Engineer: The target is a helix-turn-helix domain-containing protein from Bacillota, possibly just one domain of it: MSRRERFTPYEKEQACLDYINGNRSRSEICNCLHISTRTIQDWAAIYKKYGILGFTKKTKNSSYSKEFKALL

The starting binder is a nanobody: EVQLVESGGGLVQPGGSLRLSCAASDYTFSTSNVGWYRQAPGKGREFVAAILEGGSTLYADSVKGRFTISRDNSKNTVYLQMNSLRAEDTAVYYCAAINPLNAESLYWGQGTQVTVSS

Computed backbone of the complex, before any changes:
């Protein structure tokens, strides 16, 4: 089911943390994950606006209302 | 079944402060990445702040320096301290969580309203 994606939303979020906060250089992240510099830049731009929501298409919420689902 | 419940919203004057709480049941925040998101009327949902499993934090540029996310593992609760509030911060605030062991699922709360008005 998640085999289509090479990276989970969790993994992308961690990469964004390292990139945005400067914990690792762009080159270090890209070499470690085998991704392009454009990819990490695109992930960071997504994350700054949408956080983890930008990387996932599934939600689970036992208190999740119908109005909330309509806004997603 | 996982439940996330936000609380602490309300009406506050510009420049004021609020502290939001997100409490979890059947879900462990100490091993999860947890974030706060907000949605203003007629707008899409936007990222506010996150606290990751290791304790590192991230903030949207619009709130950096004014908002602080924190976690109390003994209470299984994540907080958002909001200072120097502005009219533009008016929105429904949601917490959301993802577990690294089940990284395909995102859990959401029902939201808490924050209104900043003079």
């Amino acid at each position: 089911m998640s085999r289509r994606e090479r990276f989970t939303p969790y993994e992308k979020e961690q990469a964004c943390l390292d990139y945005i906060n400067g914990n690792r250089s762009r080159s270090e992240i890209c070499n470690c994950l085998h991704i392009s510099t454009r990819t990490i830049q695109d992930w960071a731009a997504i994350y700054k606006k949408y956080g983890i929501l930008g990387f996932t298409k599934k939600t689970k919420n036992s208190s999740y209302s119908k109005e909330f689902k309509a806004l997603l | 079944e996982v439940q996330l419940v936000e609380s602490g919203g309300g009406l506050v004057q510009p420049g004021g402060s609020l502290r939001l709480s997100c409490a979890a049941s059947d879900y462990t925040f100490s091993t999860s990445n947890v974030g706060w998101y907000r949605q203003a009327p007629g707008k899409g949902r936007e990222f506010v702040a996150a606290i990751l499993e290791g304790g590192s934090t991230l903030y949207a540029d619009s709130v950096k320096g004014r908002f602080t996310i924190s976690r109390d593992n003994s209470k299984n609760t994540v907080y958002l301290q909001m200072n120097s509030l502005r009219a533009e911060d008016t929105a429904v605030y949601y917490c959301a969580a993802i577990n690294p062991l089940n990284a395909e699922s995102l859990y959401w709360g029902q939201g808490t309203q924050v209104t900043v008005s003079s």

How does it sit?

Analyst: All structures and binding effects here come from prediction rather than experiment. Numbering is sequential along each chain. The binder's CDR1 meets target Y10 and E13, CDR2 follows that helix to N21, and CDR3 reaches around target P9 and I52. Framework residues cover target Y47, K49 through L53, and F68.

Engineer: Binder N33 in CDR1 contacts target Y10 and hydrogen-bonds to E13. What does N33->R do?

Analyst: Computed binding goes down, and no reliable pose emerges. Arginine could complement the glutamate's charge, but may be too long here.

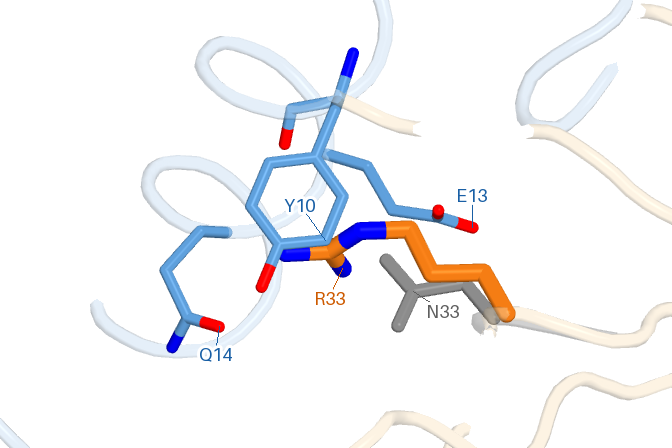
N33->R overlaid on the earlier pose, with the old side chain gray, the new one orange, and target Y10, E13 and Q14 blue. Here and below, any dashes link polar atoms that lie close in one sampled model; the text counts only contacts that most of the models share.

Engineer: And L106->Q, where the CDR3 leucine rests against target I52, L53 and T56?

Analyst: The calculation disfavors it and cannot place the binder with confidence. A polar amide probably suits this largely hydrophobic patch poorly.

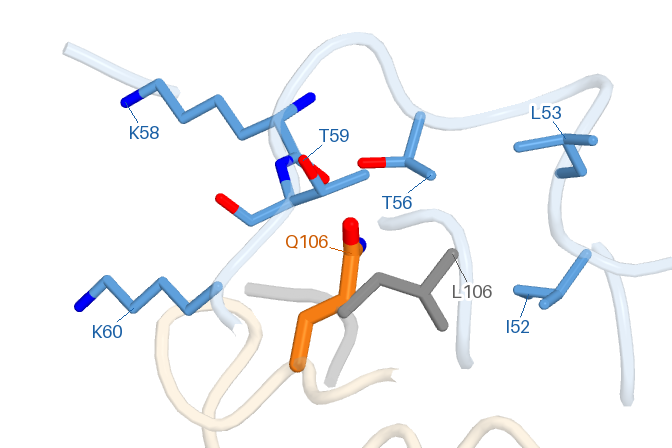
L106->Q overlaid on the earlier pose, near target I52, L53, T56 and K58.

Engineer: Binder A103, also in CDR3, touches target T8. How does A103->V fare?

Analyst: Computed binding falls, leaving the pose uncertain. Valine's branch may crowd a close approach to the target.

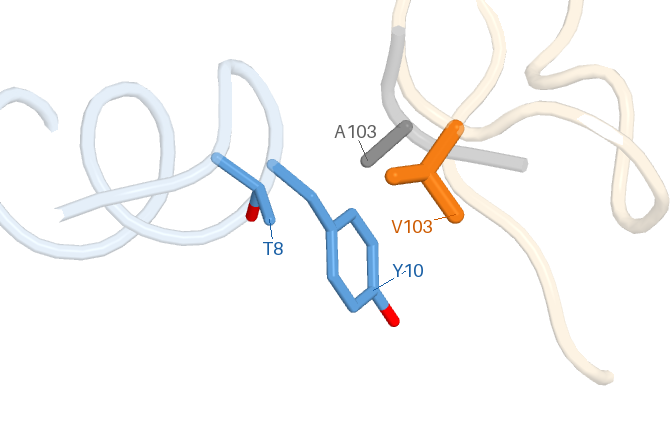
A103->V beside target T8 and Y10.

Engineer: Its neighbor E104 only grazes target T56. What about E104->R?

Analyst: This variant is disfavored by the calculation and has no dependable pose. The charge reversal could matter, but so faint a contact explains little.

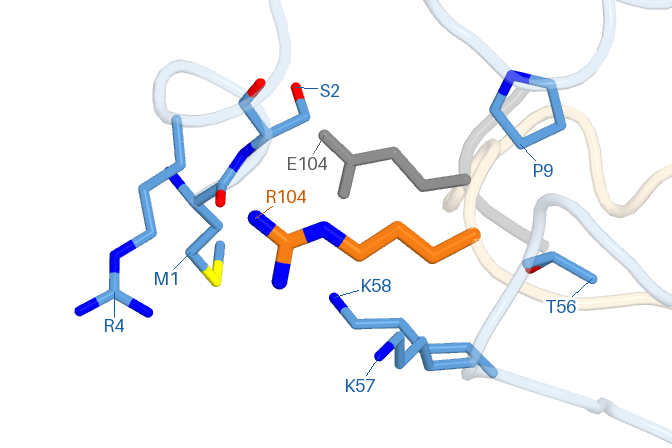
E104->R overlaid on the earlier pose, near target R4, T56, K57 and K58.

Engineer: In CDR2, L58 lies against target L17, I20 and Y47. What follows from L58->P?

Analyst: Computed binding drops, and the placement becomes unclear. Proline likely gives up hydrophobic reach while constraining the backbone.

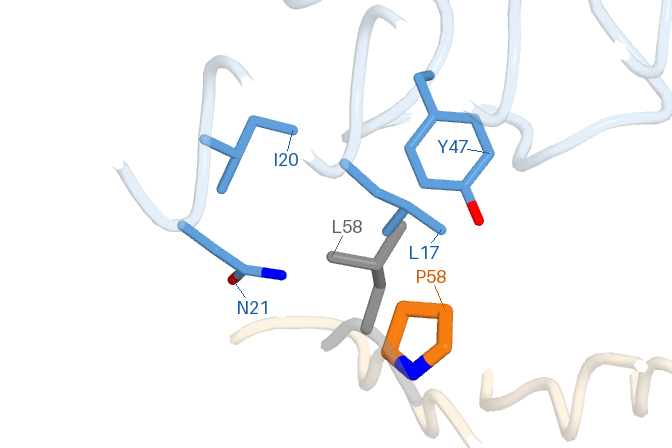
L58->P with target L17, I20, N21 and Y47.

Engineer: Binder T57 in CDR2 hydrogen-bonds through its backbone to target N21. And T57->G?

Analyst: The calculation disfavors it, with no convincing complex. Glycine retains the backbone groups, so the cost may come from a looser loop.

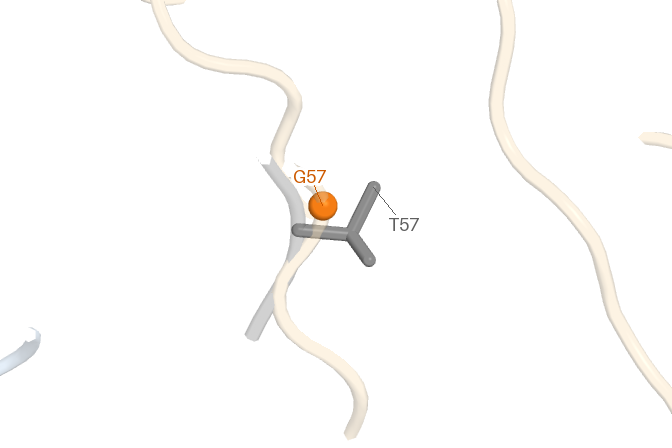
T57->G, with no target residue close enough to be drawn.

Engineer: Back at binder E104, with its light touch on target T56, what does E104->D do?

Analyst: Computed binding goes down and the pose is unresolved. Keeping the charge is therefore insufficient. Glutamate's particular shape may support the loop, though the contacts do not show how.

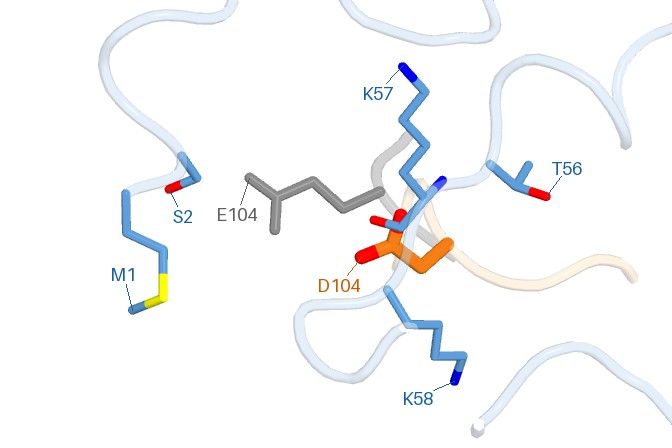
E104->D near target M1, S2, T56, K57 and K58.

Engineer: What about N33->W, replacing the asparagine that meets target Y10 and E13?

Analyst: It is disfavored by the calculation, and no trustworthy pose appears. As with arginine, bulk probably disrupts a compact polar contact. The starting design remains the running best.

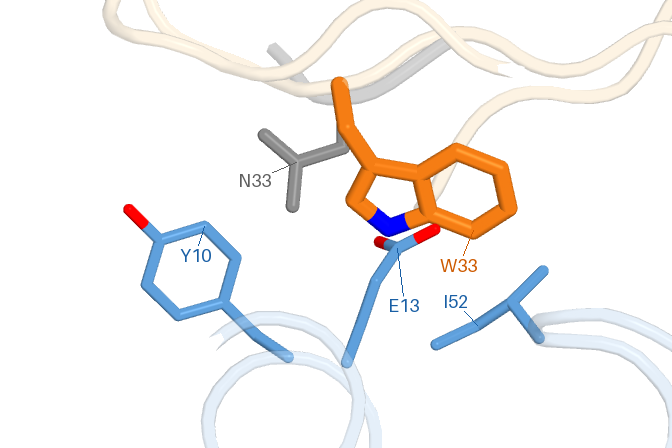
N33->W overlaid on the earlier pose, with target Y10, E13 and I52.

Engineer: Binder P100 in CDR3 leans on target Y10. How does P100->R compare?

Analyst: Computed binding goes up, making this the running best. R100 still contacts target Y10, while binder F47 loses its contact with target Y47 and its backbone hydrogen bond to K49. Arginine may lie well along the aromatic ring, or removing proline may let the loop settle differently.

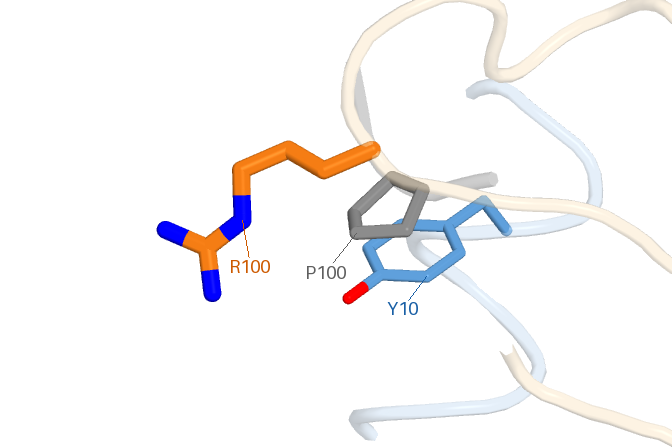
P100->R beside target Y10, with the old binder overlaid on the new pose.

Engineer: With R100 carried forward, binder A103 touches target T8 and Y10 and shares a backbone hydrogen bond with Y10. What does A103->Y do?

Analyst: The calculation disfavors it. Y103 keeps only target T8, and contacts from binder I98 to target Y10 and binder E104 to target T8 disappear, although binder F47 regains its bond to target K49. The large ring probably pushes CDR3 away.

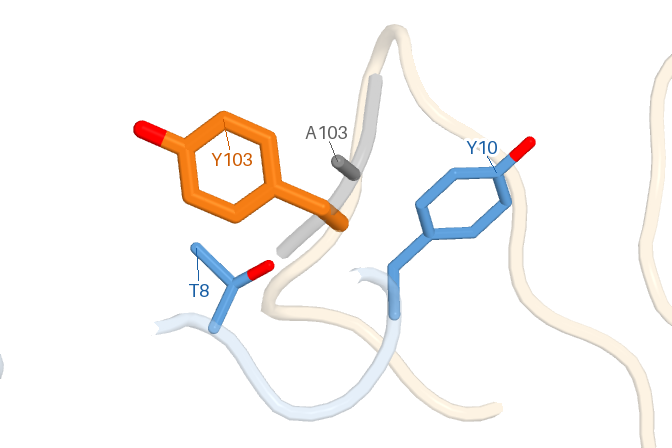
A103->Y with target T8 and Y10.

Engineer: Binder L58 now contacts target I20 and Y47. And L58->V?

Analyst: Computed binding declines. V58 touches target L17 and Y47 but misses I20, while binder F47 regains target Y47. Leucine's longer reach seems to matter.

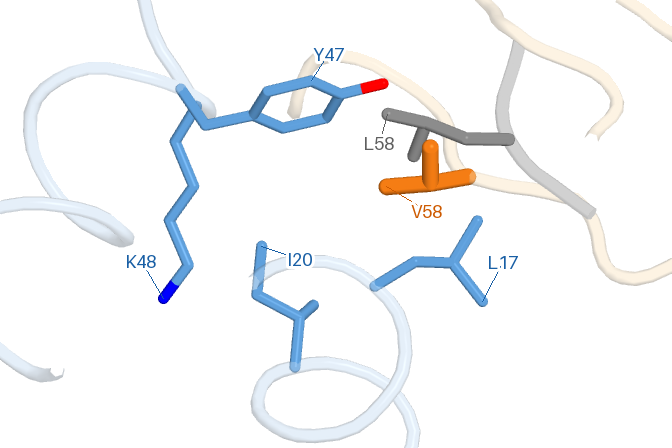
L58->V among target L17, I20, Y47 and K48.

Engineer: S105 in CDR3 makes no consistent target contact. What happens with S105->P?

Analyst: Computed binding goes down sharply, with no reliable placement. Direct contacts cannot explain this, but proline may force an unsuitable loop shape.

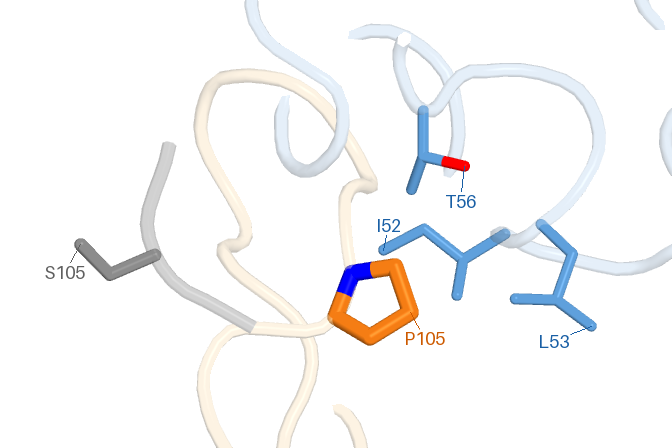
S105->P overlaid on the earlier pose, near target I52, L53 and T56.

Engineer: In the running best, binder L106 meets target I52 and T56. How about L106->M?

Analyst: That mutation is disfavored by the calculation. Methionine keeps target I52 but loses T56, suggesting that leucine's branched shape matters as well as its hydrophobicity.

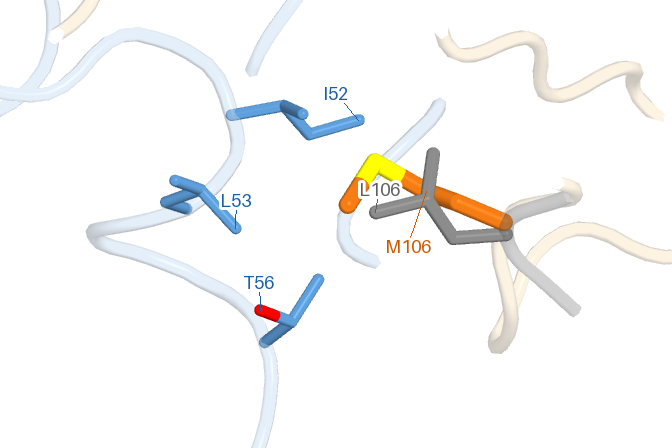
L106->M near target I52, L53 and T56, with the old binder overlaid on the new pose.

Engineer: What does A103->L do, given alanine's contacts with target T8 and Y10?

Analyst: It lowers computed binding. Leucine touches both, but the backbone hydrogen bond is gone, and binder I98 and E104 again lose target Y10 and T8, respectively. Together with valine and tyrosine, this suggests room for only a small side chain.

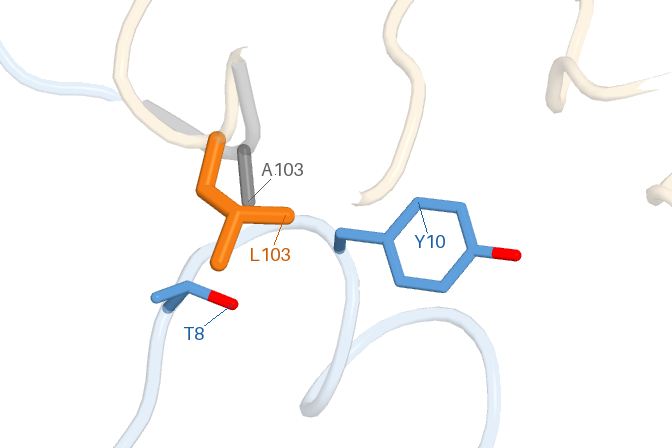
A103->L near target T8 and Y10, with the old binder overlaid on the new pose.

Engineer: Binder R100 lies against target Y10. What about R100->W?

Analyst: The calculation strongly disfavors it and yields no credible pose. Simply lacking proline is apparently not enough, and a rigid indole may not fit where flexible arginine does.

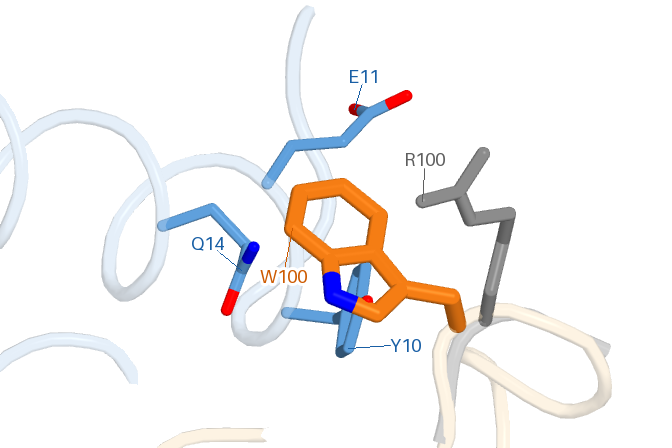
R100->W overlaid on the earlier pose, with target Y10, E11 and Q14.

Engineer: Binder N33 now touches target Y10 and hydrogen-bonds to both E13 and Q14. And N33->K?

Analyst: Computed binding falls steeply, and the binder's position is uncertain. Like the other larger replacements, lysine probably cannot reproduce the short amide's hydrogen-bond geometry.

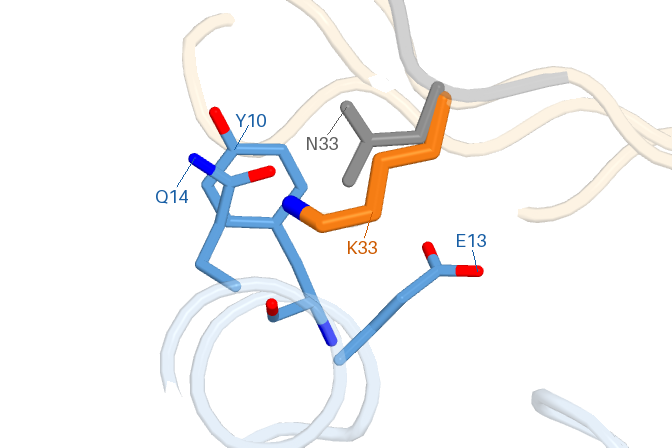
N33->K overlaid on the earlier pose, with target Y10, E13 and Q14.

Engineer: In the running best, binder T57 only brushes target L17 and N21. What does T57->H do?

Analyst: It is favored by the calculation and joins R100 in the running best. H57 makes a backbone hydrogen bond to target N21. The side chain's role may therefore be indirect, positioning CDR2 against the helix in a way flexible glycine does not.

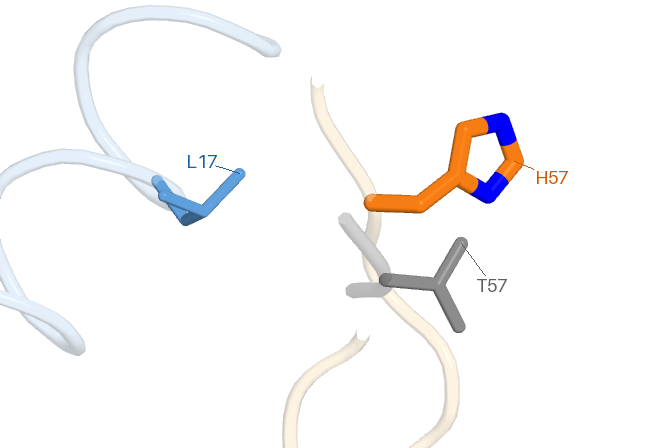
T57->H beside target L17.

Engineer: Which design is best overall?

Analyst: The variant carrying P100->R/T57->H, whose computed binding is far above the start's, with a moderately confident predicted interface: EVQLVESGGGLVQPGGSLRLSCAASDYTFSTSNVGWYRQAPGKGREFVAAILEGGSHLYADSVKGRFTISRDNSKNTVYLQMNSLRAEDTAVYYCAAINRLNAESLYWGQGTQVTVSS

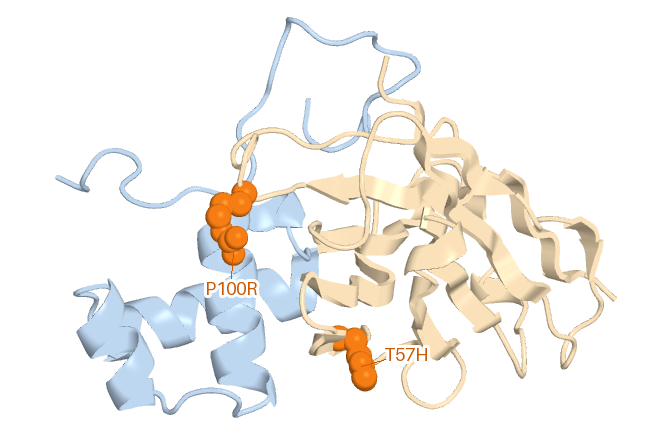
The whole complex, with the target pale blue, the binder pale orange, and the side chains from P100->R/T57->H as orange spheres.

Engineer: What does this target want from a binder?

Analyst: Around target T8, Y10, E13 and Q14, the predictions favor a close fit: a short amide at binder position 33, a small alanine at 103, and arginine at 100, with glutamate retained at 104. Binder L52, E53 and I98 also contact this region. Near target N21, they favor histidine at binder 57, beside a hydrogen-bonding S56.

On the hydrophobic surfaces, they favor leucine at binder 58 against target I20 and Y47, and at binder 106 against target I52 and T56. Binder Y37, R45, F47 and W108 cover target Y50 through L53 and F68, though no variant tests them.

The predictions argue against long or bulky residues at binder 33, enlarging 103, tryptophan at 100, glycine at 57, proline at 58 or 105, and even the conservative swaps L58->V, E104->D and L106->M.